Designing a minibinder for an AMP-dependent synthetase/ligase domain

A tyrosine, with its broad ring and polar tip, stands out on the surface we want to cover. The same site offers hydrophobic side chains, backbone groups available for hydrogen bonding, and a positively charged arginine and lysine. The target is an AMP-dependent synthetase/ligase domain-containing protein from Pseudomonadota.

Target sequence: MTETGAGAVICANQEPRKVGQNCLGRPTSDVQVRIVGENGKEVAVGCPGELLVRHAGADAKHGFFTEYYKDPEGTCAAWEGGWFHTGDIVRKDADGDMFFVDRKKNVIRRSGENIMAVEVESTLMRHPSVITAGVAAVNDGVRGEEVFACLVVEGGAEADRLRDIVKWCLTQIAYYKVPGFVASVSQLPLTATQKIQRSELKSLAADCFLTQTPLTRRC

Starting minibinder: MVLNITRDDLIEMFIEILIEILEGEDDPYFFRSAEEAREFFEERGVDLEDLFAWLSGPAADEMKEKYPGGREKLERVVEEYKKERRR

Here is the predicted structure of the unmutated complex.
Amino acid sequence: MTETGAGAVICANQEPRKVGQNCLGRPTSDVQVRIVGENGKEVAVGCPGELLVRHAGADAKHGFFTEYYKDPEGTCAAWEGGWFHTGDIVRKDADGDMFFVDRKKNVIRRSGENIMAVEVESTLMRHPSVITAGVAAVNDGVRGEEVFACLVVEGGAEADRLRDIVKWCLTQIAYYKVPGFVASVSQLPLTATQKIQRSELKSLAADCFLTQTPLTRRC
Amino acid sequence: MVLNITRDDLIEMFIEILIEILEGEDDPYFFRSAEEAREFFEERGVDLEDLFAWLSGPAADEMKEKYPGGREKLERVVEEYKKERRR
């Protein structure tokens, strides 16, 4: 299943699309949607949240088994509070168009902040030395999830180069999104279609986390 | 290789960026008020109380080898901030 599968099932593209912005369109008239935060409340326009869906008619689950999921136990577990939890993080603009942000399982929760792995990856890949980047959460026993970046760096990378990449990243996004751990790797776990295998990346990050080295701060 | 980047490391990196901006100009792009400084830091997620605590601690002494005069420039920003905070 693609990362935009739920959007393709429940949205109609009968209006002009916002091309190149991961636009999913708007819900059809027979589908209700909510975009909610971790507290279960709807988020403000423009803010990311989990896409919840249901059929507008008398049978709220109508049609979702045949399109969204082929595992009956997984489908049953996804229905909570009368809504189907898609596992997709989306945002809705003022026009009502929905945009895919990421899968919920790829969101990193660091010190009360929700950080989209894709945003950090996109930022890192804008650095001239970074060939590709994969971002995942690791569990720091004291602080919870931390942002771990696995980088393939042109020419390889030693500590000074990795530090410089992080410092550059600090000029691009808010500091709480900047990786707390950075690894130089020779390759990322990719699918045949060149997409990151997220479970393998998370395992790679967890293994690398056990070998971490602090930055030297004294002479 | 795997690096652990702490919050203190990020604060140090941010201070380095600020000093480099201040050092790289013949036209002073210094903050004109504590409010201007607060907006700059807040847009980047930097807590000014953490910055001031860092500047008062021993880690700031280590920076003078790398950025002669940089500590004085940062302390001037702190002084201007204190002036503005008195209302």

Every structure and outcome here comes from computation, and none has been measured in an experiment.

The binder has 87 residues, so any higher residue number belongs to the target. Its N-terminal loop forms backbone hydrogen bonds with target G180, V182, S184 and T213. Its first helix lies against the target helix bearing R163, V166, K167 and L170, and the backbone of binder R44 reaches the tyrosine, Y175. Each design makes its swaps on the template, meaning the best design so far.

What does N4I/M13E do, changing the N-terminal loop and first helix together?

Result: Predicted affinity decreases sharply. Binder N4 hydrogen-bonds to target Q212, and M13 rests against R163, V166 and K167; the variant has no reliable placement. Glutamate might seem suited to those basic neighbors, but it may put a charge against V166, while isoleucine lacks asparagine's polar group. Either swap could be responsible.

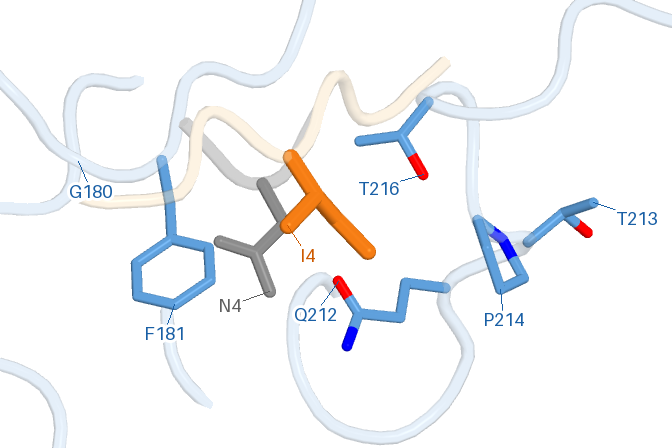
N4I near target F181, Q212 and T213, with the old side chain gray, the new one orange and target residues blue. The close-ups each come from a single predicted structure, whose polar contacts are dashed; only those that persist from model to model count as bonds in the text.

How about V2A/I19E, a smaller loop residue and a new charge on the first helix?

Result: The calculation favors the pair, which becomes the template. Binder A2 gives up valine's contact with target A183 but keeps F148, C208, Q212 and the backbone bond to T213. Position 19 has no lasting target contact in either form. Elsewhere, binder F52 gains L170 and Y175, while M1 loses its bond to S184. Neither swap can be credited alone.

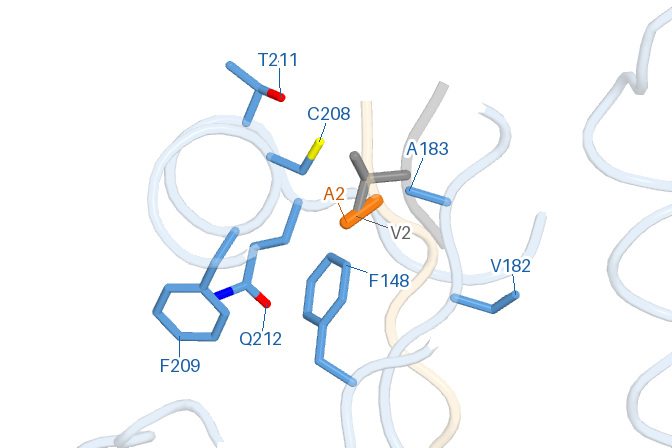
V2A beside target F148, C208 and Q212.

What happens when two polar residues turn hydrophobic in N4V/D9F?

Result: The swaps are predicted to destabilize the complex greatly. In the template, N4 bonds to target Q212 and D9, on the first helix, touches L215. The variant cannot be placed with confidence, so lost polar bonding and crowding by phenylalanine are only possibilities.

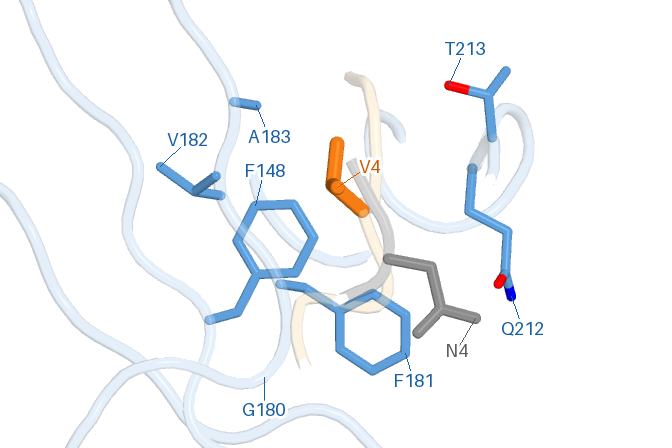
N4V near target F181, Q212 and T213.

What do you expect from M13I/E16P, both in the first helix?

Result: This design is strongly disfavored by the calculation. Binder M13 covers target V166 and E16 forms salt bridges with R163 and K167, but no dependable pose emerges after the swaps. Proline removes both the charge and a backbone hydrogen-bond donor that helices need, a plausible cause, though isoleucine may contribute.

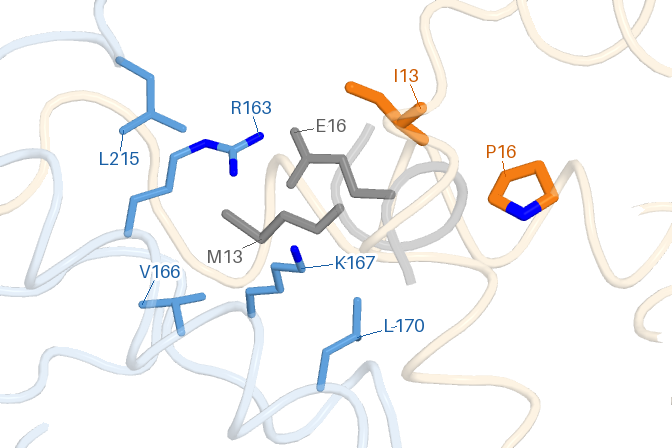
M13I/E16P facing target R163, V166 and K167.

And M13L/L55F, which keeps both side chains hydrophobic?

Result: There is a large decrease in predicted affinity. In the template, M13 meets target R163, V166 and K167, and L55 in the third helix meets L170. The new shapes may fit poorly, but the variant's position is too uncertain to show why.

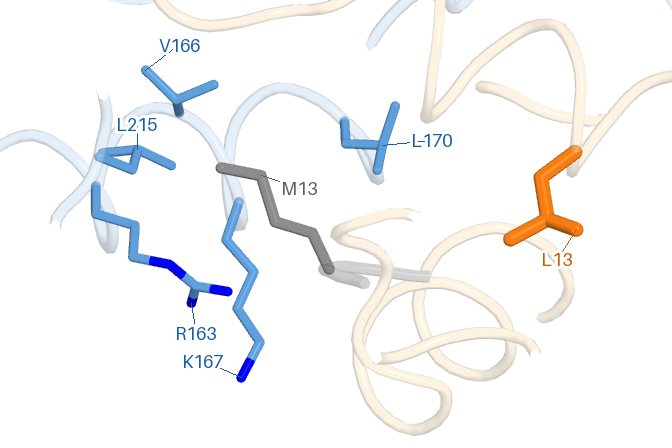
M13L near target R163, V166 and K167.

Where does N4R/V46I/D50A/G57S take us?

Result: Predicted affinity increases, and all four swaps enter the template. Binder R4 preserves asparagine's contacts with target F181, Q212 and T213. Loop residue I46 now touches T171, and A50 in the third helix touches Q172 and I173, where their predecessors had no steady contact. Loop residue S57 trades glycine's backbone bond to T171 for packing against Y175. Broader coverage of this stretch may explain the gain, even though binder F52 loses L170 and Y175.

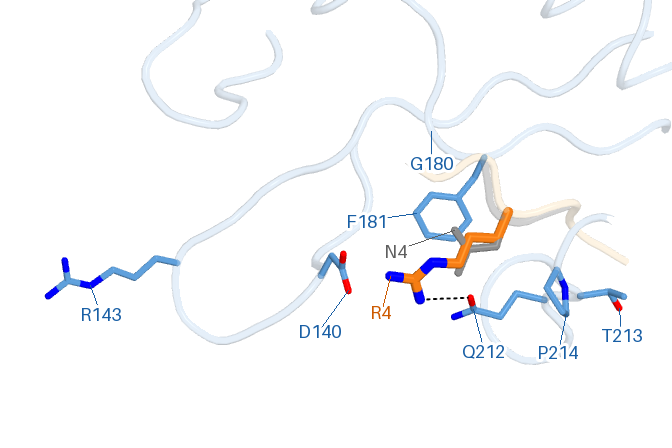
N4R beside target F181, Q212 and T213.

What follows from placing leucines in that region with D47L/A53L?

Result: The pair is disfavored by the calculation, so the template stands. Binder loop residue D47 has a backbone bond to target T171 and touches Q172, whereas L47 only grazes Y175. In the third helix, A53 sits against A174, but L53 finds no regular partner. The leucines may shift a closely fitted segment, as binder G45 also loses its bond to Q172.

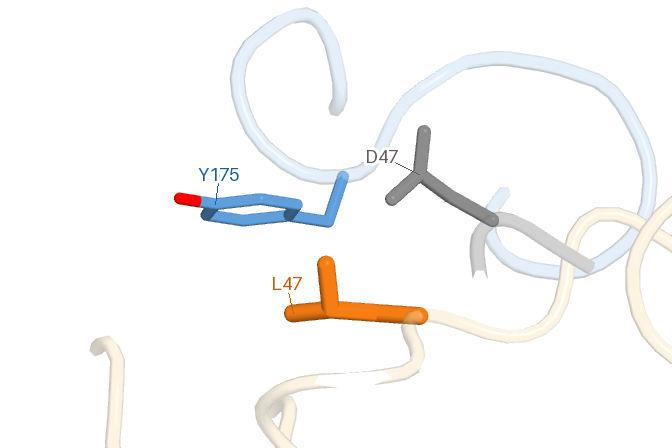
D47L with target Y175.

Suppose a negative charge moves toward the N-terminus, as in A2D/D9N. What then?

Result: Predicted affinity decreases steeply. Binder A2 nestles against target F148, C208 and Q212, and in this template D9 touches L215 and forms a salt bridge with R217. With no trustworthy pose for the variant, we can only infer a cost from charge beside hydrophobic residues, the missing bridge, or both.

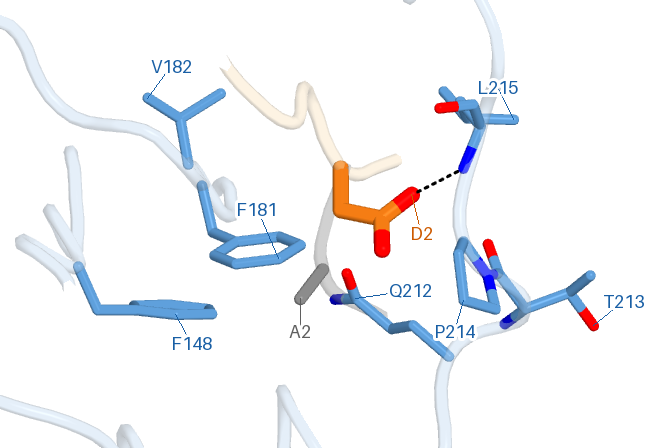
A2D near target F148, Q212 and T213.

How does the N-terminal loop respond to L3P/I5P?

Result: The complex is predicted to be severely destabilized. Binder L3 contacts target A159, L162 and L215, I5 contacts V166 and L215, and their backbones bond to V182 and G180 respectively. The variant has no convincing placement. Proline has a shorter reach and no amide hydrogen, so it probably disturbs both packing and backbone pairing.

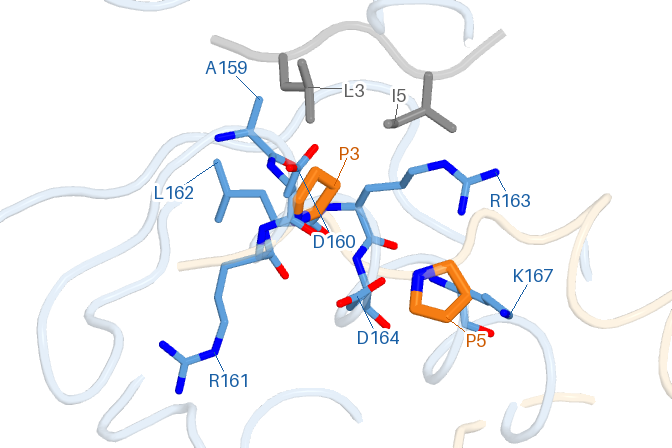
L3P/I5P with target A159, L162 and R163.

What about W54F/A59L, which shrinks a residue in the third helix and enlarges one in the fourth?

Result: These swaps are predicted to stabilize the complex and are carried forward. Binder W54 lies against target L170 and Y175, which F54 merely brushes. Meanwhile, L59 reaches Y175, where alanine had no steady contact. Leucine against the aromatic ring may outweigh the reduced packing at 54, but neither swap is tested alone.

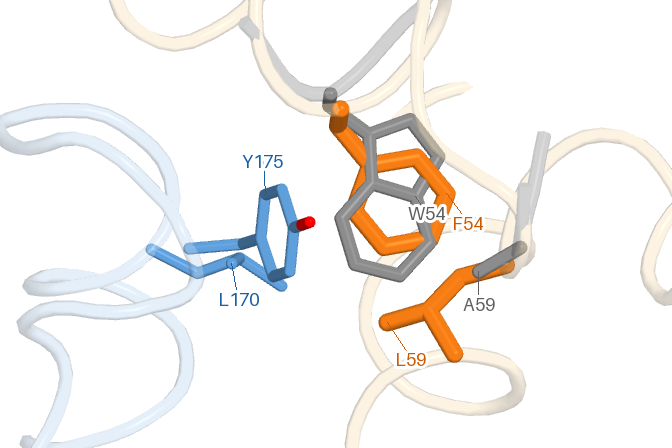
W54F/A59L beside target L170 and Y175.

Which way does L10I/F40Y move the prediction?

Result: Predicted affinity is essentially unchanged, and the template stays. In the first helix, I10 touches target L170 as leucine does. Position 40, in the second helix, makes no sustained contact with either ring.

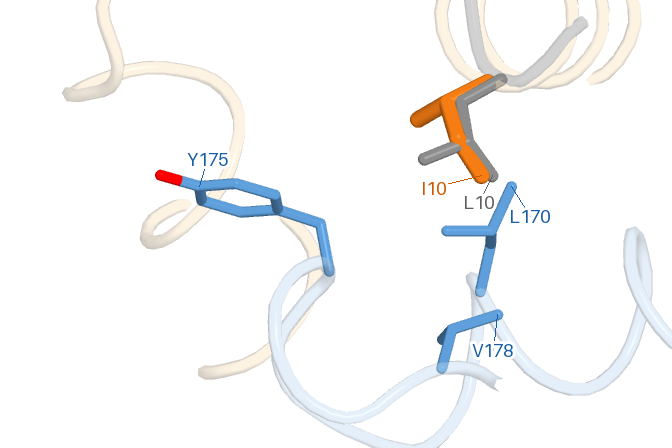
L10I near target L170, Y175 and V178.

What is your guess for M13L/F14Q, neighbors in the first helix?

Result: The calculation has no clear preference, and the swaps are not kept. Binder L13 retains target R163 and K167 while exchanging V166 for L215, and Q14 touches L170 as phenylalanine does. The earlier loss with M13L/L55F therefore cannot mean that position 13 always needs methionine.

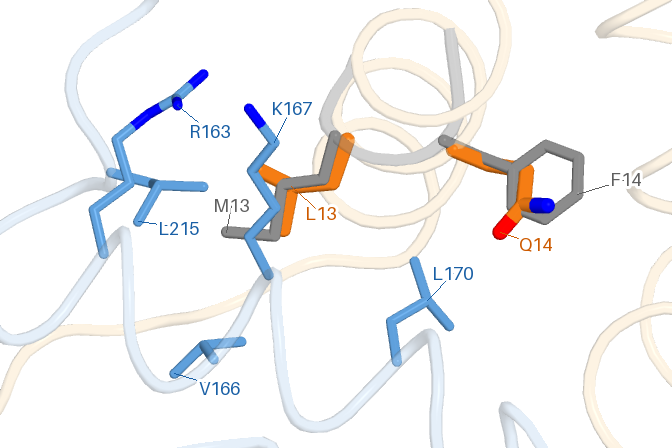
M13L/F14Q facing target R163, K167, L170 and L215.

How does L48P/A60G fare in the third and fourth helices?

Result: Predicted affinity holds about level, leaving the template in place. Neither position has a persistent target contact before or after. Proline and glycine often weaken helices, but no such cost shows in this predicted interface.

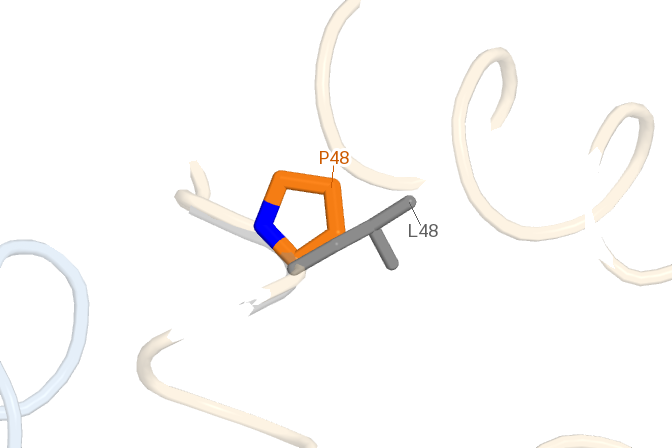
L48P, with no target residue near enough to draw.

What does L55F/K64R do in the same helices?

Result: It is neither favored nor disfavored by the calculation, and is not adopted. Both positions lack steady target contacts before and after. Binder L55 touches L170 in the earlier template used for M13L/L55F, so the different outcome may reflect its changed surroundings or its partner swap.

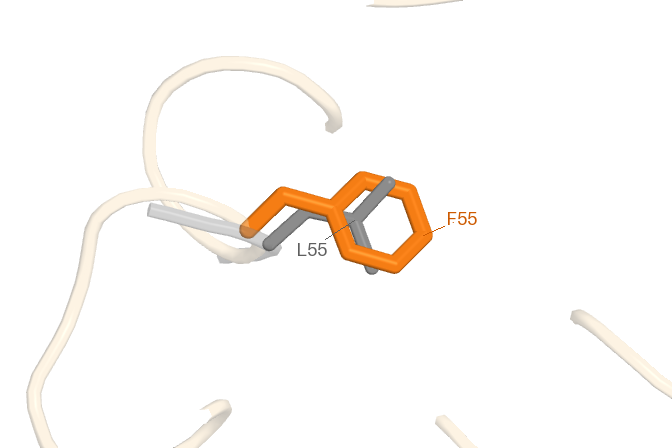
L55F, with no target residue within drawing distance.

What comes of L3S/R4Y/A50G/S57V?

Result: The calculation heavily disfavors it. In the template, L3 packs among target A159, L162 and L215, R4 meets F181, A50 meets Q172 and I173, and S57 meets Y175. Losing hydrophobic bulk at position 3 is a reasonable suspect, but simultaneous swaps and an unresolved pose leave the cause open.

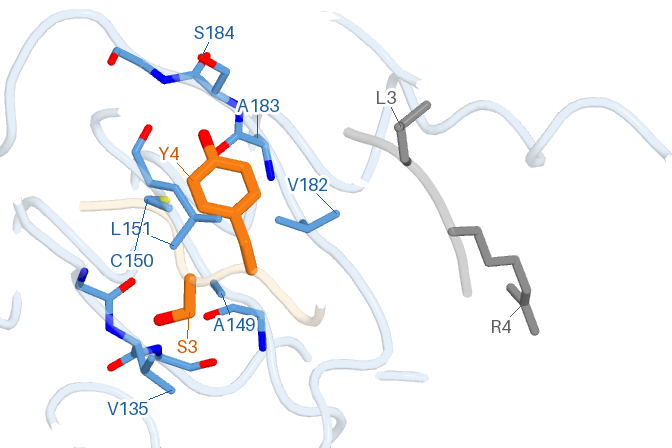
L3S/R4Y near target F148, V182 and A183.

The best design overall carries V2A/N4R/I19E/V46I/D50A/W54F/G57S/A59L, and its predicted affinity is far above that of the start, with a confidently modelled interface.

Final sequence: MALRITRDDLIEMFIEILEEILEGEDDPYFFRSAEEAREFFEERGIDLEALFAFLSSPLADEMKEKYPGGREKLERVVEEYKKERRR

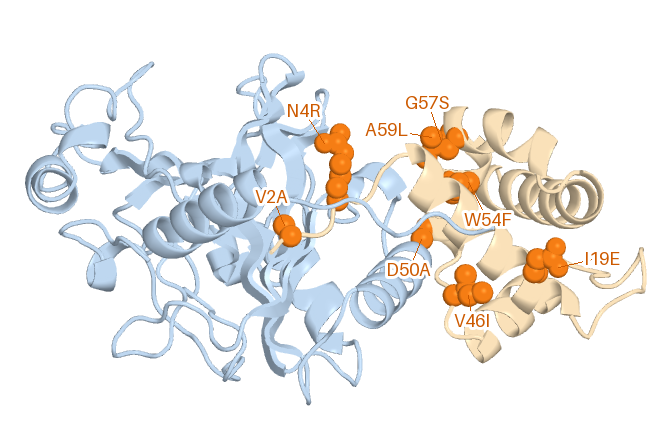
The final complex, with the target pale blue, the binder pale orange and side chains that differ from the start as orange spheres.

So what does this target want? The predictions favor an N-terminal loop whose backbone pairs with target G180, V182 and T213. That loop carries a small nonpolar residue at 2, hydrophobic side chains at 3 and 5, and arginine or asparagine at 4. Along the first helix, they favor keeping D9 beside target L215, packing from positions 10, 13, 14 and 17 against the stretch from R163 to T171, and glutamates at 16 and 20 facing the basic patch of R163 and K167. Farther along, the favored binder covers target T171 through Y175 with I46, D47, small alanines at 50 and 53, S57 and L59.

The predictions argue against prolines at binder positions 3, 5 and 16, negative charge at 2 or 13, serine at 3, hydrophobic replacements at 4 and 9, and leucines at 47 and 53. Each warning comes from swaps made in combination, so it applies most firmly to those combinations.